# Side-chain swaps in a minibinder against an Rrf2 family regulator

The target is an Rrf2 family transcriptional regulator from Bacillota, or possibly one domain of it: MKYSKATNYALHTMVYLANLPAEKSVGVKELASKQNVSPTYLSKVLTMLVKAGFVESITGVNGGYKLAKPANDISFLDVIQAIEGKTAFFHCDPKNHSESKPHCLIGEVMGNAEQEMENYLSKQTIGSIVVETEKHHH

The starting design is an 83-residue minibinder: SPAYENSDGDRMLLSFIRRLIEAYEQWKNGVDLGLTEEQKALLTKKYREMMAAERPIEVALSMDDEEIEILDQVLEKFDAANQ

Here is the predicted structure of the unmutated complex.
């Protein structure tokens, strides 16, 4: 399983916005410059994050983007699913099963691994990475 | 669009879509944009998707990073031809 480049940019954008001072927002050109990506591509990512309810767009001359909800209320899994969707990455062909094993054992291993990853990512919040970074950089 | 608000990202994507449509139509009307075969194929595919879509911005949202990179190159050539 491999996440898209969009997911990488989305997560970095969310962390950047979480580190902004209160009431601050930042425009798409500055965000794209910080990530060395085209403003067009990051605009797609930002639009997806706004539609998911994680980012607020502010219009006007001093407009831009900021988090729409507290960083501790947004999990890594939330952001990943907003970009990638919720489709499982591994599917087992039922034709490969014997009668004594009514469901795919390989599929169970792969599905369990995916679920464990999702459980971990659902417990990691955008806000938690900021706090842990500060602790580790002491 | 009477409902209000478009984000900076929405406006940039709508501009991207509008310019792609203009580039396609200029090329089809005989303007030589210097497009590669890959650029022509993707521009044609996305033009058809945009014209068929109720909301063309959703076509842009469905593009992956490689598709956007190729079409940004088309728009660079379009801009150069229209200086």
């Amino acid at each position: 399983m491999k996440y898209s480049k969009a997911t990488n940019y989305a997560l970095h954008t969310m962390v950047y916005l979480a580190n902004l001072p209160a009431e601050k927002s930042v425009g798409v050109k500055e965000l794209a410059s910080k990530q060395n990506v085209s403003p067009t591509y990051l605009s797609k990512v930002l639009t997806m994050l706004v539609k998911a309810g994680f980012v607020e767009s502010i219009t006007g001359v001093n407009g831009g983007y900021k988090l729409a909800k507290p960083a501790n209320d947004i999990s890594f899994l939330d952001v990943i699913q907003a970009i990638e969707g919720k489709t499982a990455f591994f599917h087992c062909d039922p034709k490969n099963h014997s009668e004594s094993k009514p469901h795919c054992l390989i599929g169970e291993v792969m599905g369990n691994a995916e679920q464990e990853m999702e459980n971990y990512l659902s417990k990691q919040t955008i806000g938690s990475i900021v706090v842990e970074t500060e602790k580790h950089h002491h | 669009s009477p409902a209000y608000e478009n984000s900076d990202g929405d406006r940039m994507l709508l501009s991207f879509i509008r310019r792609l449509i203009e580039a396609y139509e200029q090329w089809k009307n005989g303007v030589d944009l210097g497009l590669t075969e890959e650029q022509k194929a993707l521009l044609t595919k996305k033009y058809r998707e945009m014209m068929a879509a109720e909301r063309p911005i959703e076509v842009a949202l469905s593009m992956d990073d490689e598709e956007i990179e190729i079409l940004d190159q088309v728009l660079e050539k379009f801009d150069a031809a229209n200086q």

Every structure and every effect on binding described here is computed, and none is measured.

The site centers on a helical stretch of the target that includes P39, T40, Y41, S43, K44 and T47, along with K5 and V28 on other helices and Y65 on a strand. This surface mixes hydroxyl groups, lysines and modest nonpolar patches. The binder meets it with M12, L13 and F16 on helix 1, L61 on helix 3, and D65, I68 and D72 on helix 4. The backbones of binder G9 and M63 add hydrogen bonds to target Y65 and K44, respectively.

Each mutant is a single swap made on the working design, meaning the best design so far, and is compared with it.

## F16M

Binder F16, on helix 1, rests its ring against target T40. The binder bearing F16M is predicted to underperform the working design, so F16 stays.

The mutant has no reliable placement on the target, which leaves its contacts unknown. Methionine is also hydrophobic, so the likely loss is one of shape: a flat, rigid ring may cover the threonine better than a flexible chain does.

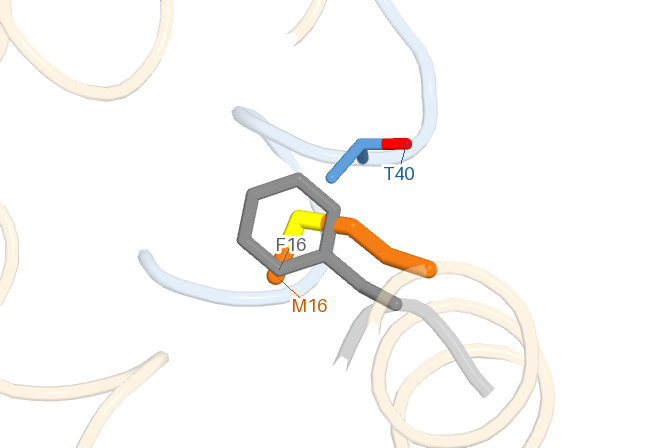
Binder swap F16M beside target T40, with the old side chain in gray, the new one in orange and the target in blue. Dashes in these pictures mark polar contacts in a single prediction; the text goes by what most predictions agree on, which may be fewer bonds.

## I68M

Binder I68, on helix 4, sits against target T40, Y41 and K44. With I68M, predicted binding stays about where it is, and the swap is not carried forward.

M68 still touches target Y41 and K44 but gives up T40, while binder Y4 picks up a contact with target V50. These changes may offset each other, or either nonpolar side chain may simply fill the space well enough.

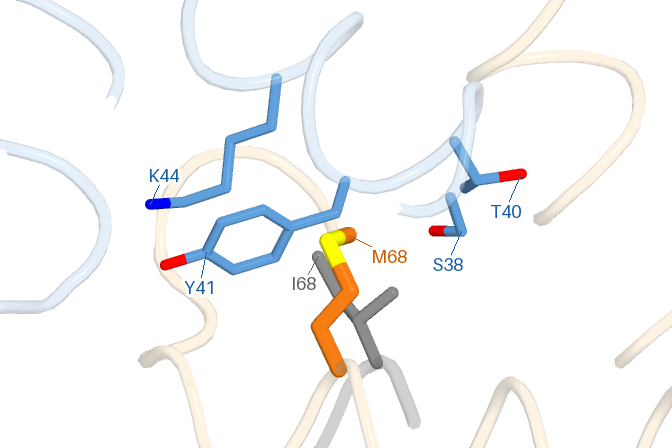
Binder swap I68M among target S38, T40, Y41 and K44.

## D72H

Binder D72, a turn further along helix 4, forms a hydrogen bond with target T40. The computed effect of D72H on binding is detrimental, and the working design keeps its aspartate.

The modelled complex is too uncertain to show what H72 touches. A small carboxylate is a good acceptor for a threonine hydroxyl, and the bulkier, mostly neutral imidazole probably cannot reproduce that pairing.

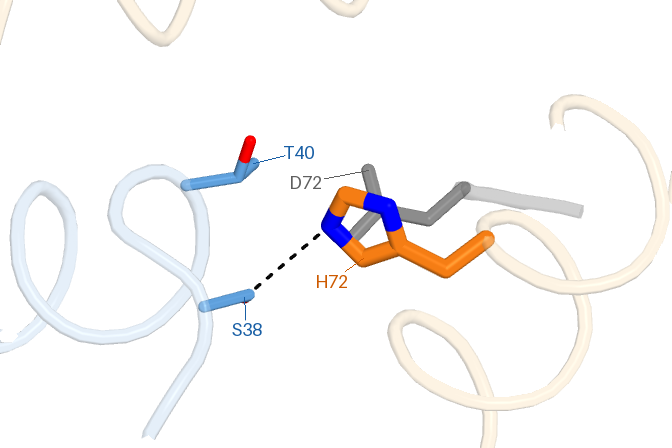
Binder swap D72H near target S38 and T40.

## A60E

Binder A60, on helix 3, only grazes target K44. The binder bearing A60E is expected to bind less well than the working design, and A60 is retained.

Glutamate near a lysine could in principle form a salt bridge, but no dependable binding mode emerges. The contacts do not explain the drop, though a larger, charged side chain may be hard to accommodate here.

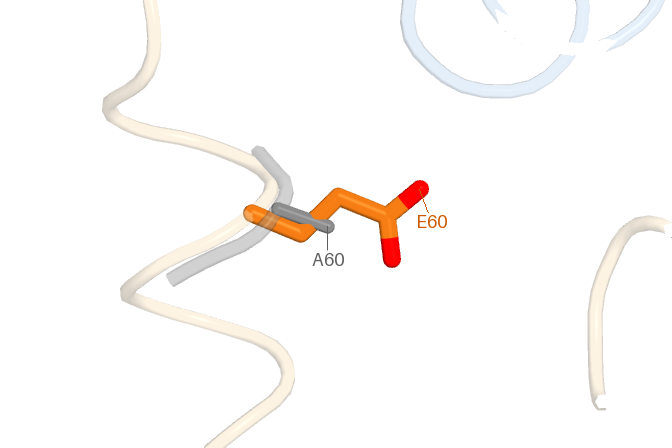
Binder swap A60E, with the mutant laid onto the working design's pose.

## E66Y

Binder E66, on helix 4, makes no consistent contact with the target. Modelled binding with E66Y essentially stays put, and so does the working design.

Y66 finds no lasting partner either. Elsewhere, binder L13 loses touch with target K44 at no evident cost. Position 66 seems to lie outside the interface, which would explain why an acid and an aromatic ring do about equally well.

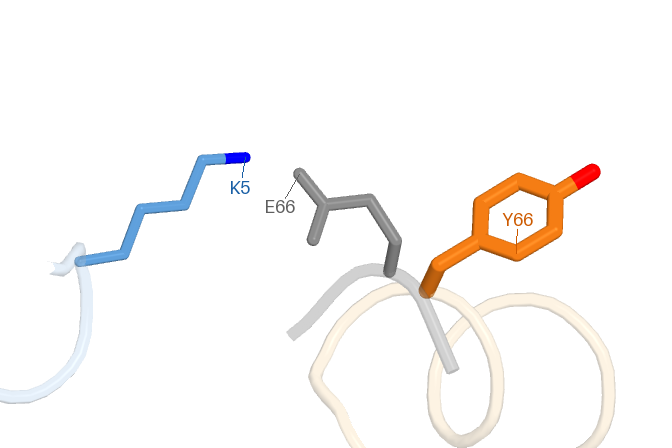
Binder swap E66Y, shown with target K5.

## L13E

Binder L13, on helix 1, lies against target S43 and K44. The predicted effect of L13E on binding is unfavorable, so the leucine remains.

This mutant cannot be placed on the target with confidence. Much of a lysine side chain is hydrocarbon, so being near one does not always call for an acid. A carboxylate here would probably have to shed water without gaining enough in return.

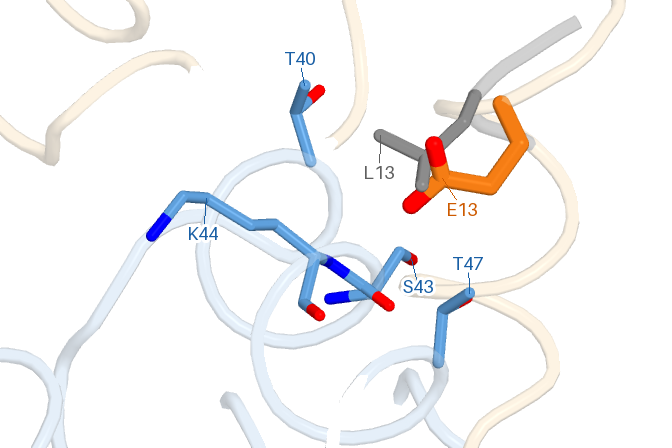
Binder swap L13E, overlaid on the working design's pose, with target T40, S43, K44 and T47.

## D72A

This swap cuts binder D72, the hydrogen-bond partner of target T40, back to a methyl group. The binder bearing D72A falls short of the working design in predicted binding and is set aside.

No trustworthy bound structure results. Alanine is too small to crowd the site, so bulk alone cannot account for both this result and that of D72H. The simpler inference is that both mutants miss the carboxylate and its hydrogen bond.

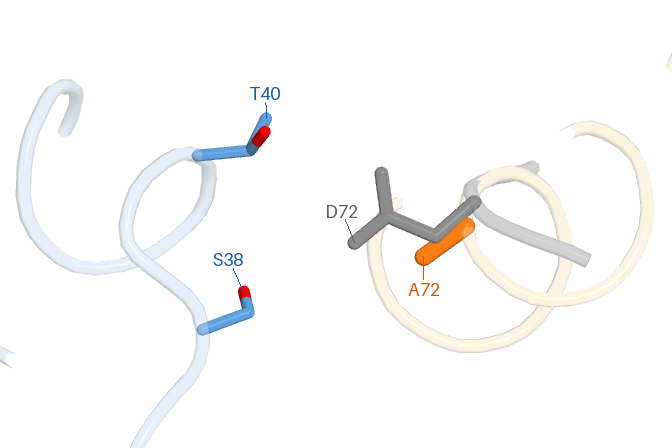
Binder swap D72A next to target S38 and T40.

## S7Y

Binder S7, in the loop before helix 1, touches target Y65 and forms a hydrogen bond with it. With S7Y, computed binding holds roughly steady, and S7 stays in the working design.

Y7 leaves target Y65 and leans on target S57 instead. The new packing may make up for the lost bond, or that bond may be worth little to begin with.

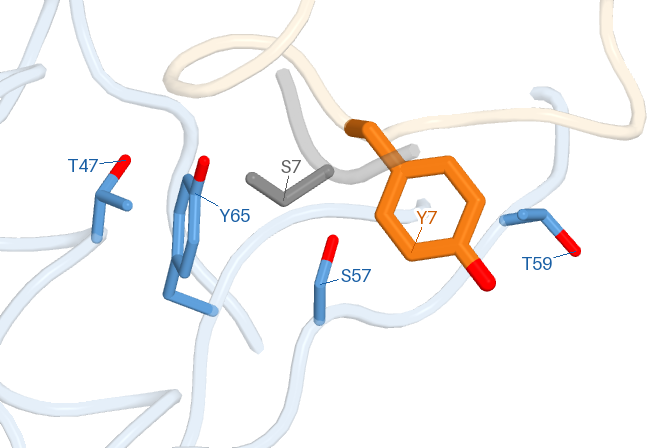
Binder swap S7Y with target T47, S57, T59 and Y65.

## G9M

Binder G9, near the start of helix 1, hydrogen-bonds to target Y65 through its backbone. The modelled effect of G9M on binding is detrimental, so the glycine is kept.

The mutant's position on the target is unresolved. Having no side chain, glycine lets a backbone come very close to its partner. Methionine would probably collide with the target and hold the helix too far away for that bond.

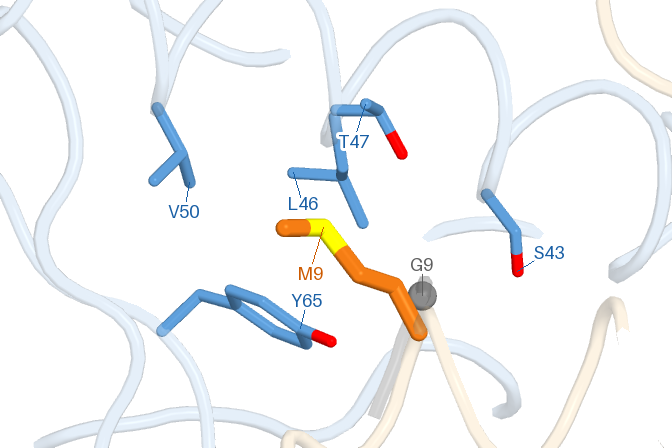
Binder swap G9M amid target S43, L46, T47, V50 and Y65.

## D8T

Binder D8, on helix 1, makes only glancing contact with target V28 and Y65. The binder bearing D8T is predicted to perform like the working design, and the swap is not adopted.

T8 settles against target Y65, while binder S7 loses its hydrogen bond to that tyrosine. This looks like an even trade, and it suggests that the charge on the short aspartate contributes little.

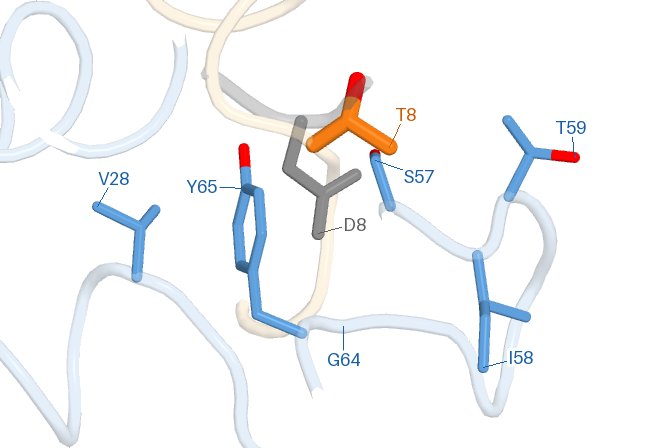
Binder swap D8T with target V28, S57, I58, T59, G64 and Y65.

## D8E

Here the same binder D8, at the fringe of target V28 and Y65, keeps its charge and grows by one methylene. With D8E, predicted binding goes up, and this mutant becomes the working design.

E8 lies along target G27 and V28 and forms a hydrogen bond to the backbone of V28. Binder L13 loses its contact with target K44. Reach is the likely reason for the gain, since glutamate gets to a backbone partner that neither the shorter aspartate nor threonine bonds with.

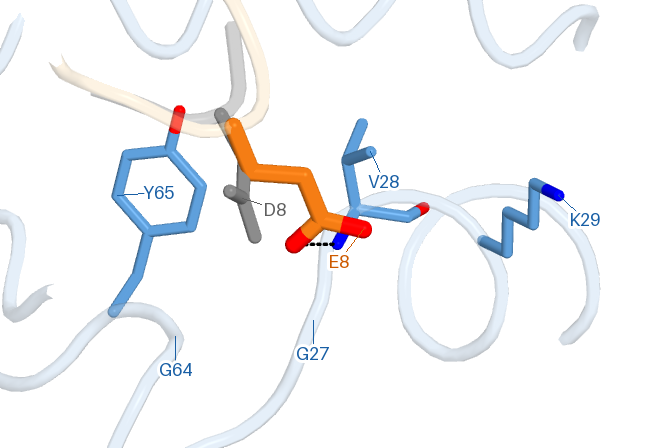
Binder swap D8E beside target G27, V28, K29, G64 and Y65.

## L13M

In the working design, which now carries E8, binder L13 contacts target S43. The expected effect of L13M on binding is negative, and L13 is kept.

No well-defined complex is predicted. Because methionine is nonpolar and close to leucine in size, hydrophobicity alone appears insufficient. The branched, less flexible shape of leucine may fit the target helix more closely.

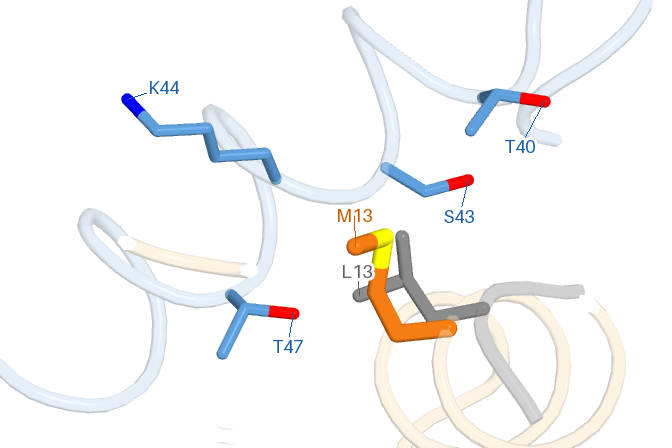
Binder swap L13M facing target T40, S43, K44 and T47.

## L13Q

This swap replaces binder L13, still against target S43, with a neutral, polar side chain. The binder bearing L13Q is predicted to underperform the working design by a wide margin and is dropped.

Again there is no credible bound arrangement to inspect. Glutamate, methionine and glutamine all lack the branched hydrocarbon tip of leucine, which is plausibly what this spot needs. Glutamine may also pay for burying an amide without a partner.

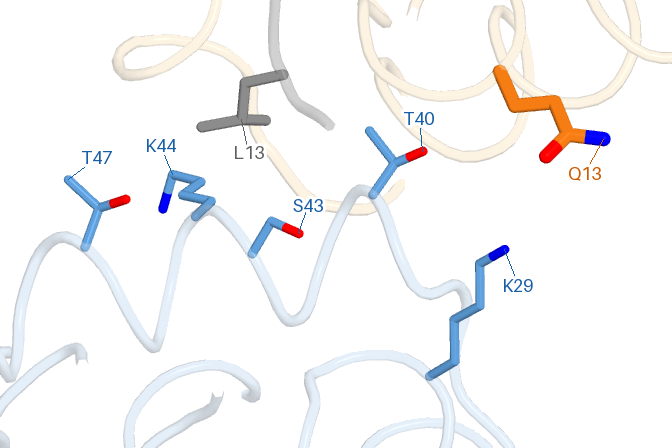
Binder swap L13Q, superimposed on the working design's pose, with target K29, T40, S43, K44 and T47.

## L61M

Binder L61, on helix 3, nestles against target K44 and T47. With L61M, computed binding rises, so the working design now carries D8E+L61M.

M61 touches the same target residues as the leucine, so the contacts alone do not explain the gain. A longer, more flexible chain may mold better to the lysine stem and the threonine methyl. The same swap is unfavorable in the predictions at binder position 13, which shows how much a conservative change depends on its surroundings.

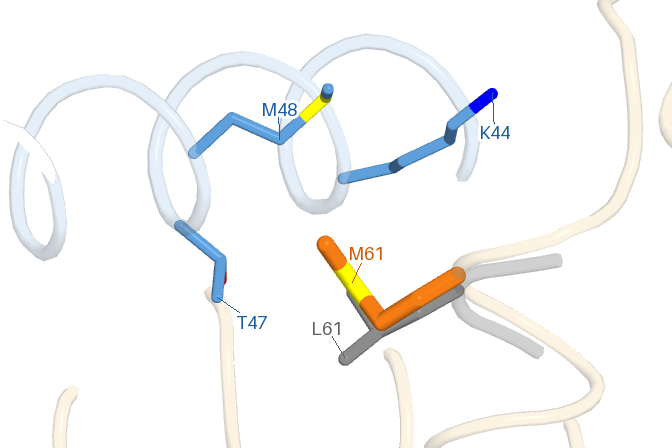
Binder swap L61M near target K44, T47 and M48.

## D64F

Binder D64, in the loop leading into helix 4, lightly brushes target Y41 and K44. The predicted effect of D64F on binding is detrimental, and D64 stays.

F64 makes no persistent contact with the target. Its binder neighbor D65 loses a salt bridge to target K5 and gains a hydrogen bond to target Y41, while binder Y4 comes to touch target K51. Aspartate often caps the start of a helix, so removing it may shift D65, and the new contacts apparently do not repay the lost charge pair.

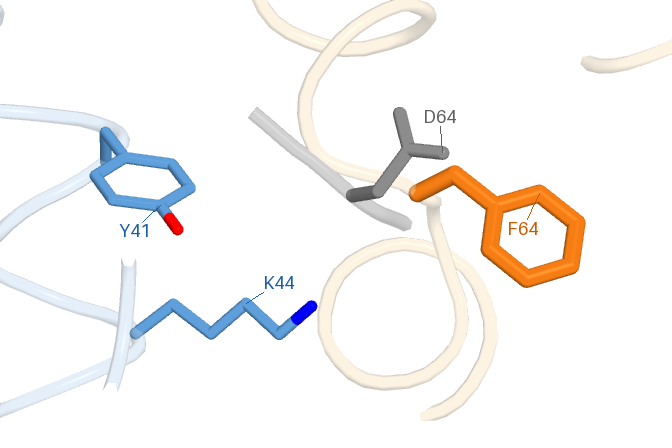
Binder swap D64F with target Y41 and K44.

## D10G

In the working design, binder D10 on helix 1 forms a hydrogen bond with target T47. The binder bearing D10G is predicted to outperform the working design by a large margin, and the swap is carried forward.

G10 bonds to target T47 through its backbone. Binder Y4 gains contacts with target V50 and K51, and the backbone of binder E8 gains a hydrogen bond to target S57. In exchange, binder S7 loses its bond to target Y65, and binder M61 no longer touches target K44. Removing the side chain probably lets this end of helix 1 and the preceding loop seat more closely. A side chain can thus make a hydrogen bond and perhaps still be in the way.

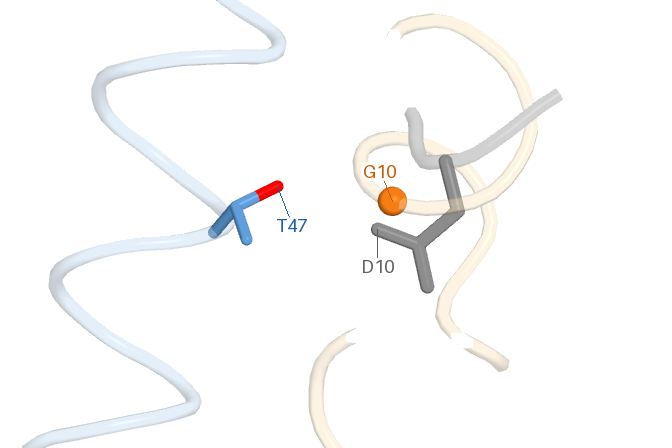
Binder swap D10G beside target T47.

## D8E+D10G+L61M

The best design overall carries D8E+D10G+L61M: SPAYENSEGGRMLLSFIRRLIEAYEQWKNGVDLGLTEEQKALLTKKYREMMAAERPIEVAMSMDDEEIEILDQVLEKFDAANQ

Its predicted binding is far better than that of the starting design, and its interface is modelled with confidence. In this complex, binder L13 touches target S43, K44 and T47, binder M61 lies against target T47 and M48, and binder E58 forms a salt bridge with target K51.

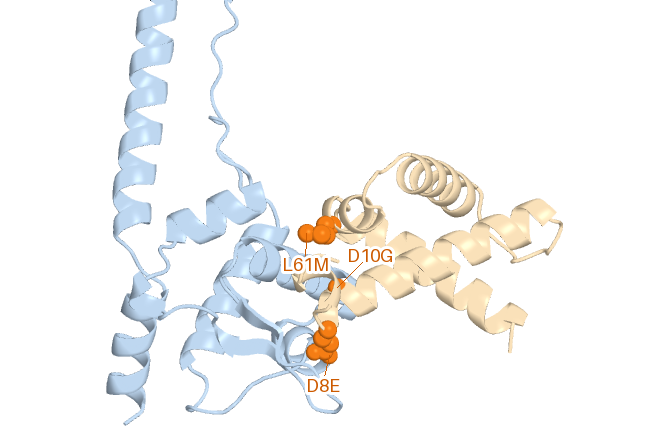
The whole final complex, with the target in pale blue, the binder in pale orange and the positions changed by D8E+D10G+L61M as orange spheres.

## What this target wants from a binder

The predictions favor a close backbone approach at the start of binder helix 1. Glycines at positions 9 and 10 allow main-chain hydrogen bonds to target Y65 and T47, and a glutamate at position 8 is long enough to reach the backbone of target V28. In that arrangement, binder Y4 covers target T47, V50 and K51.

Along the central target helix, the predictions favor nonpolar side chains of particular shapes: leucine at binder position 13, phenylalanine at 16 and methionine at 61. Binder position 68 accepts either isoleucine or methionine. Acids complete the interface, with binder D72 bonding to target T40, and binder D65 and E58 pairing with target K5 and K51, although neither salt bridge is tested by a direct swap.

The changes to avoid, by these predictions, are bulk at binder position 9, aspartate at 10, polar or flexible replacements at 13, methionine at 16, glutamate at 60, phenylalanine at 64 and loss of the carboxylate at 72. Binder positions 7 and 66 tolerate tyrosine but are not expected to gain from it.